The target was a SAM-dependent methyltransferase from *Sphingomonas*, possibly one domain of a longer protein. Enzymes of this family transfer a methyl group from S-adenosylmethionine to a substrate.

Target sequence: MSSVTSPEPDRTRPILHLALRRCGEGRASARTARQLPGSRGATHDPRWSAVTAVLAELRDQGRFAVRIVDADCGTGCLLINAVHHARALGFTAIEGHGIDGSPALIGRARAAADRVRDFGVGVTFEMADMAGALAAEQDLLPDIVLWQDSRADGARPETLRALEAGGAVVLGDRKPQDLGGRSA

The binder was a 68-residue helical minibinder.

Starting design: MSELEIAVELFRELLEIIEESDSEDKERDKKVLMRHAKRKFREYFKREGKSEEEFKKGWKEIVKEVLK

Predicted complex (target, then binder):
Amino acid sequence: MSSVTSPEPDRTRPILHLALRRCGEGRASARTARQLPGSRGATHDPRWSAVTAVLAELRDQGRFAVRIVDADCGTGCLLINAVHHARALGFTAIEGHGIDGSPALIGRARAAADRVRDFGVGVTFEMADMAGALAAEQDLLPDIVLWQDSRADGARPETLRALEAGGAVVLGDRKPQDLGGRSA
Amino acid sequence: MSELEIAVELFRELLEIIEESDSEDKERDKKVLMRHAKRKFREYFKREGKSEEEFKKGWKEIVKEVLK
């Protein structure tokens, strides 16, 4: 337990300098690229290039804050790396929320997230049913929703449509070439 | 400076960055920051052994401090 009775006259100069360092530390912490050696890493996820492109576009539009929900997050690899990438792009407030039905996977995801110490970055994980958890997101819709459309237990189509209507970019893991034979 | 004081000042600085931006999405950015900060402070109060009631009271005071 920490002593919060700090009497030191807080000069705004150190505060501003600290805030700027924290914004830059996400960039300097490119070590997130080494996060999952030997397993399916974030850069191997079929959604990775789309996630990074959407994040870059949001920054180009002048966004400073972003909220990412991973509806089927597993051990959190993609989400945690996406959050660190958003930090490297200059987002100042980054919220990631991962949902998975497996207690074991959520436990591992939380352990991986414990190392995040940046005030502007937060990643939380919830053991929950995907459809119910996404429905509970009605108060503040995410900017990006990650999900695995290759799985049979995916989110309900109406929930995903509502998120898209609210402005969310919904990214599934089916490759466009798997869908490229469409007549439309 | 205490961890709490640092966090409050960072919250204020991040809000100021958004307020000073040219973004047409300022409302969105502020909502994301507020939700994010609330969770960060809840985690802090929980680590300090504070109850949910103590957190709710503290959060209201932090928001008033930062928004005024």

In the predicted complex, helices 1 and 2 of the binder lay against a site that mixed greasy and charged surface. The target offered Phe64, Ala65, Val66, Thr92, Ala93, Phe119 and Leu140 for packing, with Arg63, Arg67, Glu95 and Asp143 as charged partners. Helix 1 of the binder supplied mostly hydrophobic side chains (Leu10, Phe11, Leu14, Ile17), and helix 2 supplied mostly charged and polar ones around Val32 and Leu33. Helix 3 sat away from the target.

Every structure here was predicted, and every statement about binding rests on interface scores taken from those predictions, not on an experiment.

### Mutant 1: K57E

Lys57 sat on helix 3 of the binder and had no steady contact with the target. The replacement swapped its positive charge for a negative one. The mutant was predicted to bind about as tightly as the template, which stayed unchanged. Glu57 touched nothing on the target either, which fits a position outside the interface.

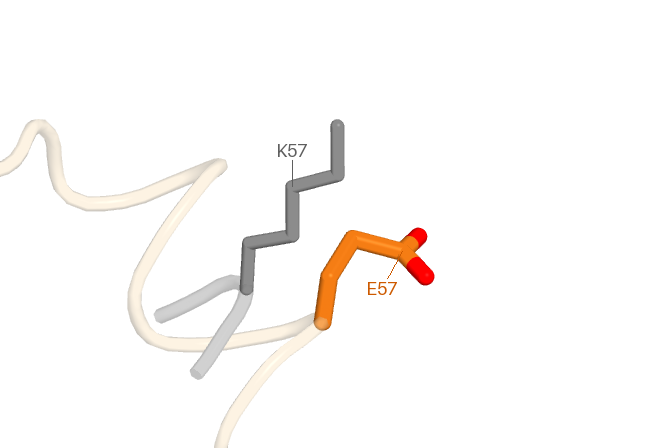
K57E on binder helix 3, with the old side chain in gray, the new one in orange and the target in blue; no target residue was close enough to be drawn. In every panel, a dashed line is a polar contact in that particular model; the text follows the consensus of the predictions, so the two can differ.

### Mutant 2: E9L + K40R

Glu9, on helix 1, made no steady contact. Lys40, on helix 2, hydrogen-bonded to the backbone of the target's Asp118 and Val121 and packed against Phe119. Together the replacements were predicted to be tolerated, with no real gain, and the template was kept. Arg40 held all of Lys40's contacts and added the backbone of Phe119, while Leu9 found no partner. Retaining the positive charge at 40 probably helped to preserve the contacts there.

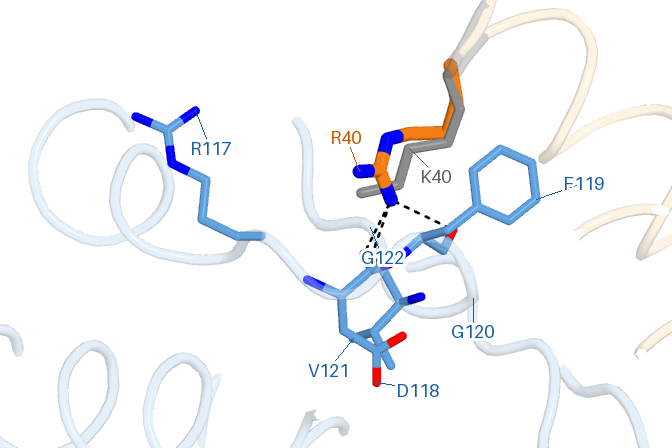
K40R beside the target's Arg117, Asp118, Phe119, Gly120, Val121 and Gly122.

### Mutant 3: H36Y + K40H

His36, on helix 2, hydrogen-bonded to the backbone of the target's Phe119 and Gly120 and packed on Gly120 and Val121. Lys40 was the residue described above. This mutant scored far below the template and was dropped. Tyr36 and His40 both still packed on Phe119, but neither kept a hydrogen bond, and the whole binder shifted in its predicted pose. The lost polar contacts may explain the drop, though the pair does not show which replacement mattered more.

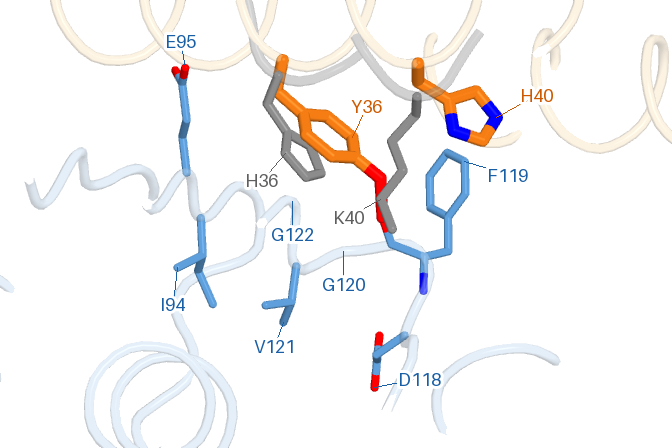
H36Y and K40H beside the target's Ile94, Glu95, Asp118, Phe119, Gly120, Val121 and Gly122.

### Mutant 4: E13M + L33V

Glu13, on helix 1, had no steady contact in this template. Leu33, on helix 2, packed on the target's Ala93. The double mutant was predicted to bind about as well as the template, which was retained. Met13 gained no contact, and the shorter Val33 only grazed Ala65 and Ala93. A small hydrophobic trim at 33 thus seemed affordable in this pairing.

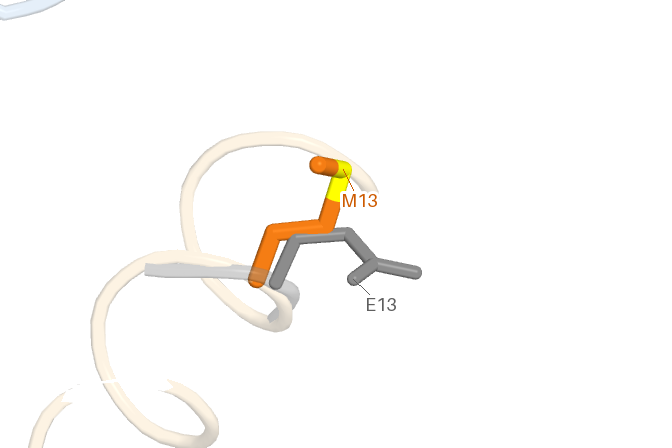
E13M, with the old binder laid onto the new pose; no target residue was close enough to be drawn.

### Mutant 5: M1H + K40E

Met1, in the N-terminal loop, touched nothing on the target. Lys40 again bonded to the backbone of Asp118 and Val121. The mutant was a far poorer predicted binder, and the template stood. His1 remained without contact, while Glu40 kept its packing on Phe119 but lost both hydrogen bonds. A negative charge near the target's Asp118 was probably unfavorable, and position 40 is the likelier source of the loss, although M1H was not tested alone.

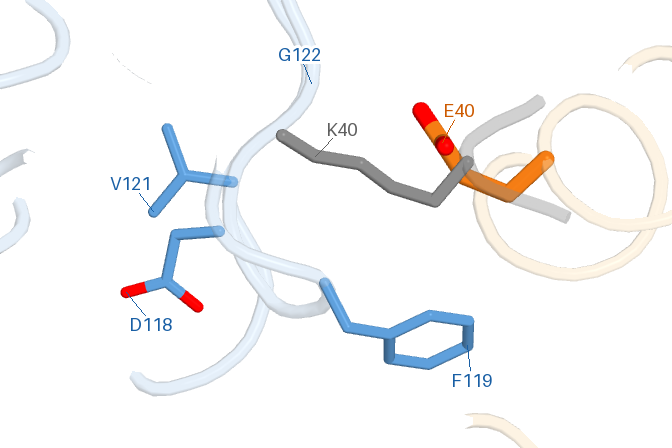
K40E beside the target's Asp118, Phe119, Val121 and Gly122.

### Mutant 6: K31R + V32I

Both positions lay on helix 2. Lys31 packed on the target's Leu140, and Val32 packed on Ala65, Val66 and Leu140. The replacements were predicted to strengthen binding, and the double mutant became the new template. Arg31 kept Leu140 and added a hydrogen bond to the backbone of Asp139. Ile32 held Ala65 and Val66 and exchanged Leu140 for Arg67. Elsewhere, the binder's Glu13 came to rest on the target's Arg13. The extra polar contact and the larger greasy side chain may each have helped; their shares were not separated.

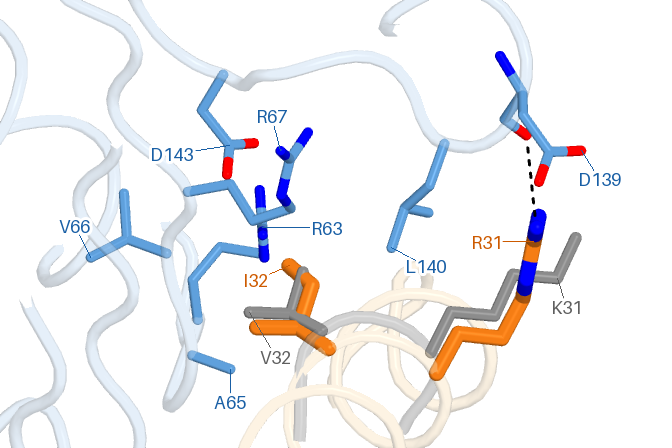
K31R and V32I beside the target's Arg63, Ala65, Val66, Arg67, Asp139, Leu140 and Asp143.

### Mutant 7: K68S

Lys68, the last residue of the binder, had no steady contact with the target. Its replacement by serine was predicted to be tolerated, and the template did not change. Ser68 was equally free of contacts. The packing of the binder's Glu13 on the target's Arg13 disappeared, without a clear effect on the ranking.

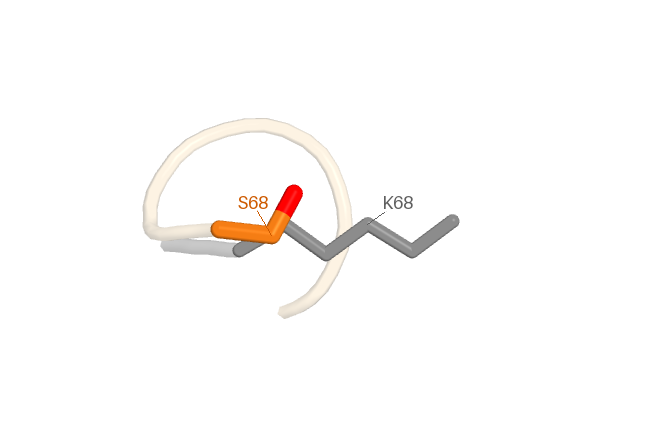
K68S at the binder's C-terminus; no target residue was close enough to be drawn.

### Mutant 8: E9Q + I32E

Glu9 made only a glancing contact with the target's Ile15. Ile32 packed on Ala65, Val66 and Arg67. The mutant was predicted to bind much more weakly, so the template was kept. Gln9 lost its slight contact. Glu32 still lay against Ala65 and Arg67 but no longer against Val66, and the salt bridge from the binder's Arg35 to the target's Glu95 was gone. Placing a charge where a greasy side chain had packed is the probable cause, with the caveat that two residues had changed.

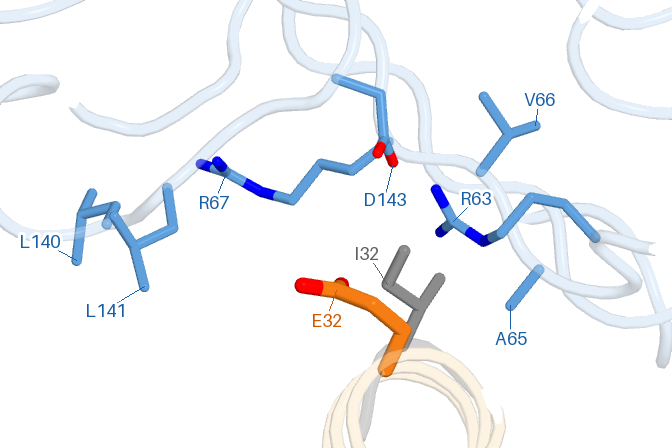
I32E beside the target's Arg63, Ala65, Val66, Arg67, Leu140, Leu141 and Asp143.

### Mutant 9: R35E + R39H

On helix 2, Arg35 and Arg39 both formed salt bridges with the target's Glu95. Arg35 also packed on Glu95 and Leu140, close to the like-charged Arg67, and Arg39 packed on Thr124. The double mutant was predicted to bind about as tightly as the template, which was not replaced. Neither Glu35 nor His39 kept a steady contact. New contacts formed elsewhere, including a backbone-to-backbone hydrogen bond between the binder's Glu24 and the target's Gln61, but whether they made up for the lost salt bridges is unclear.

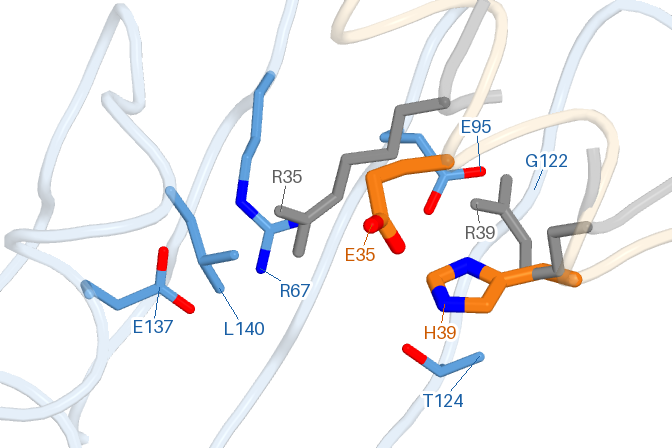
R35E and R39H beside the target's Arg67, Glu95, Gly122, Thr124, Glu137 and Leu140.

### Mutant 10: D22N + K57E

Asp22, in the loop between helices 1 and 2, had no steady contact, and neither did Lys57 on helix 3. The pair was predicted to be advantageous, and both replacements passed into the new template. Asn22 just brushed the target's Gln61, and Glu57 stayed clear of the target. Glu24 of the binder now bonded and packed to Gln61, while the packing of Asp25 on Arg63 was lost. K57E alone had made no real difference in the starting design, which points towards D22N, but D22N was never tested alone.

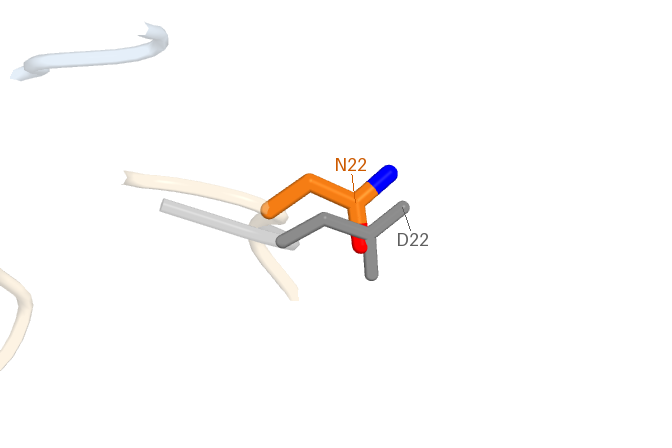
D22N in the binder's first loop; no target residue was close enough to be drawn.

### Mutant 11: A37Q

Ala37, on helix 2, made only slight contact with the target's Phe119. With glutamine in its place, the mutant scored above the template and took over from it. Gln37 itself had no steady contact. The changes lay on helix 1: Glu13 now hydrogen-bonded to the backbone of the target's Ile15 and Leu16, and Ile17 packed on Arg13, whereas Ala7 and Phe11 came away from Phe119. The contacts do not show how position 37 produced this gain.

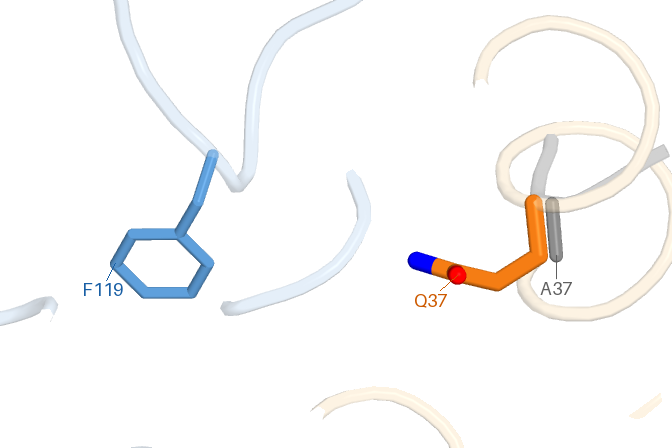
A37Q beside the target's Phe119.

### Mutant 12: E13N

In this template, Glu13 packed on the target's Arg13 and Ile15 and hydrogen-bonded to the backbone of Ile15 and Leu16. Asparagine there was predicted to be severely damaging, and the template was kept. Asn13 had no steady contact, and the salt bridge between the binder's Glu20 and the target's Arg13 was lost too. Asparagine is shorter and uncharged, so it was probably a poor substitute beside an arginine. The earlier E13M had been tolerated, but in a template where Glu13 touched nothing.

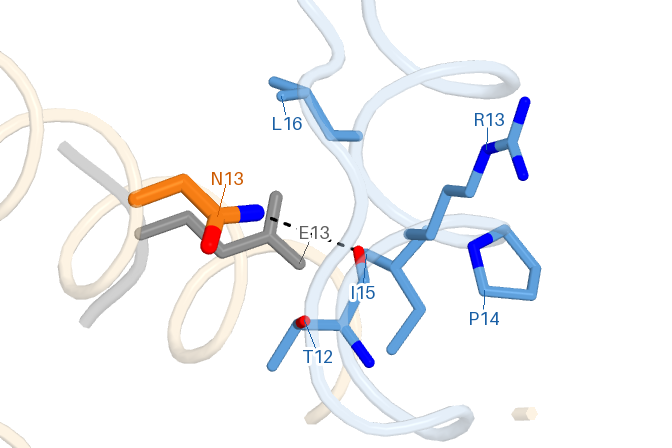
E13N beside the target's Thr12, Arg13, Pro14, Ile15 and Leu16.

### Mutant 13: I32E + L33A

Ile32 packed on the target's Ala65, Val66 and Arg67, and Leu33 on Ala93. This mutant was a much poorer predicted binder, and the template remained. Glu32 kept only Arg67 and came near the like-charged Asp143; Ala33 barely reached Ala65 and Ala93. The pose shifted, and Glu13 lost its contacts with Arg13 and Ile15. Lost greasy packing and the added negative charge are likely reasons, but the two positions cannot be separated here.

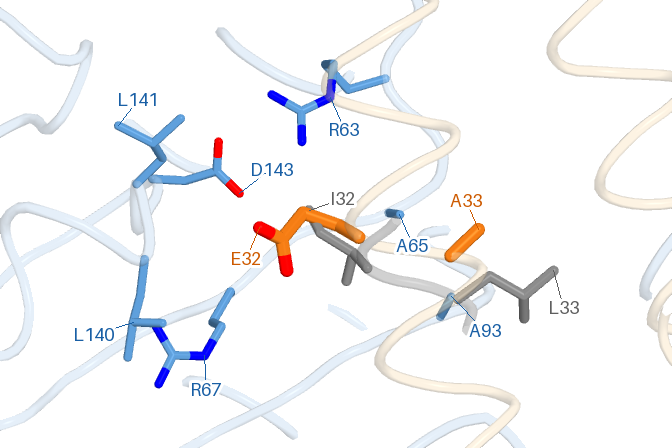
I32E and L33A beside the target's Arg63, Ala65, Arg67, Ala93, Leu140, Leu141 and Asp143.

### Mutant 14: L14M + H36Q

Leu14, on helix 1, packed on the target's Thr92 and Phe119. His36 packed on Ala93, Glu95, Gly120 and Val121 and hydrogen-bonded to Glu95 and to the backbone of Phe119. The replacements were predicted to be tolerated, leaving the template in place. Met14 kept Phe119 and exchanged Thr92 for Ala93. Gln36 still bonded to Glu95 and reached the backbone of Ile94 and Gly120. Each new side chain resembled the old one in character, which probably explains the small effect.

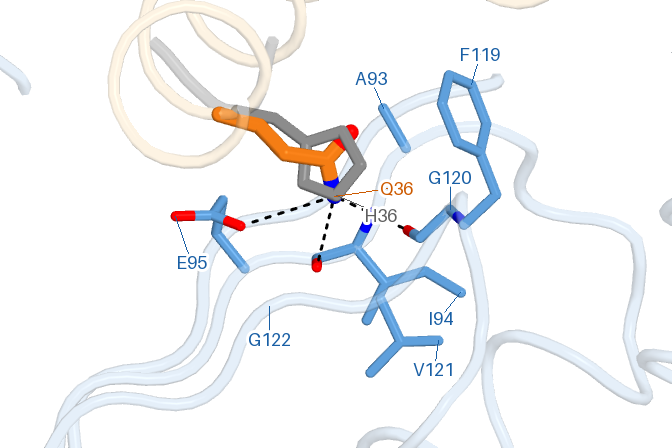
H36Q beside the target's Ala93, Ile94, Glu95, Phe119, Gly120, Val121 and Gly122.

### Mutant 15: E9M + I17M

Glu9 grazed the target's Ile15, and Ile17 packed on Arg13 and Phe64. The mutant scored level with the template, which was not replaced. Met9 packed properly on Ile15, and Met17 kept both partners and added Thr92. Against this, the binder's Ser23 and Asp25 lost their packing on Gly62 and Arg63, so the extra greasy contact brought no clear predicted benefit.

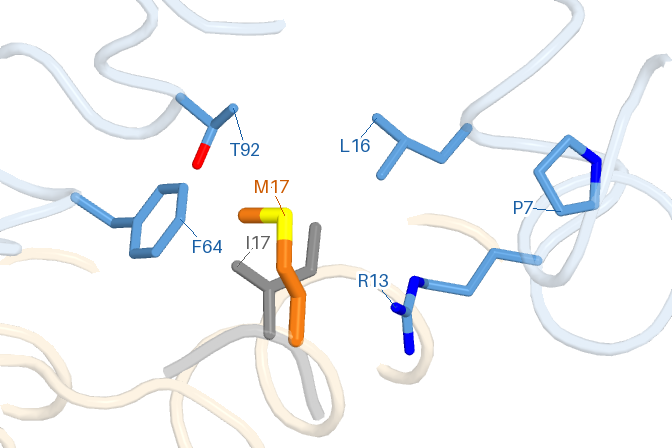
I17M beside the target's Pro7, Arg13, Leu16, Phe64 and Thr92.

### The final design

The best design was mutant 11, which carried K31R + V32I + D22N + K57E + A37Q. It was predicted to bind far more tightly than the starting design, with a confident predicted interface.

Final design: MSELEIAVELFRELLEIIEESNSEDKERDKRILMRHQKRKFREYFKREGKSEEEFKEGWKEIVKEVLK

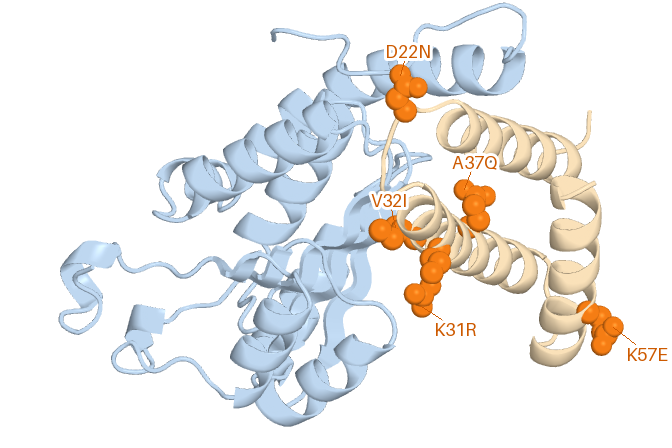
The whole final complex, with the target in pale blue, the binder in pale orange and the side chains that differ from the start as orange spheres.

### What this target wants from a binder

The predictions favor a greasy side chain at position 32, against the target's Ala65, Val66 and Arg67. Isoleucine was part of an improvement, and both mutants with glutamate there fell far behind, though each carried a second change. Position 33 accepted valine in one pair; alanine appeared only in a failed one.

At position 40, a positive side chain that can reach the backbone around Asp118 to Val121 is favored. Arginine was tolerated, while histidine and glutamate appeared in much weaker predicted binders, again in pairs. Position 36 seems to suit a polar side chain that can hydrogen-bond: glutamine was tolerated, and tyrosine came with a large loss.

Glutamate at 13 is worth keeping once it engages the target's Arg13 and Ile15, as the single E13N mutant showed most clearly. Arginine at 31 is a reasonable choice near Asp139 and Leu140, but its own contribution is unproven.

Some visible contacts mattered less than expected, since the salt bridges of Arg35 and Arg39 were lost together without a clear penalty. Positions 57 and 68 lay outside the interface and tolerated change. The gain from A37Q is a reminder that a helpful replacement need not touch the target at all.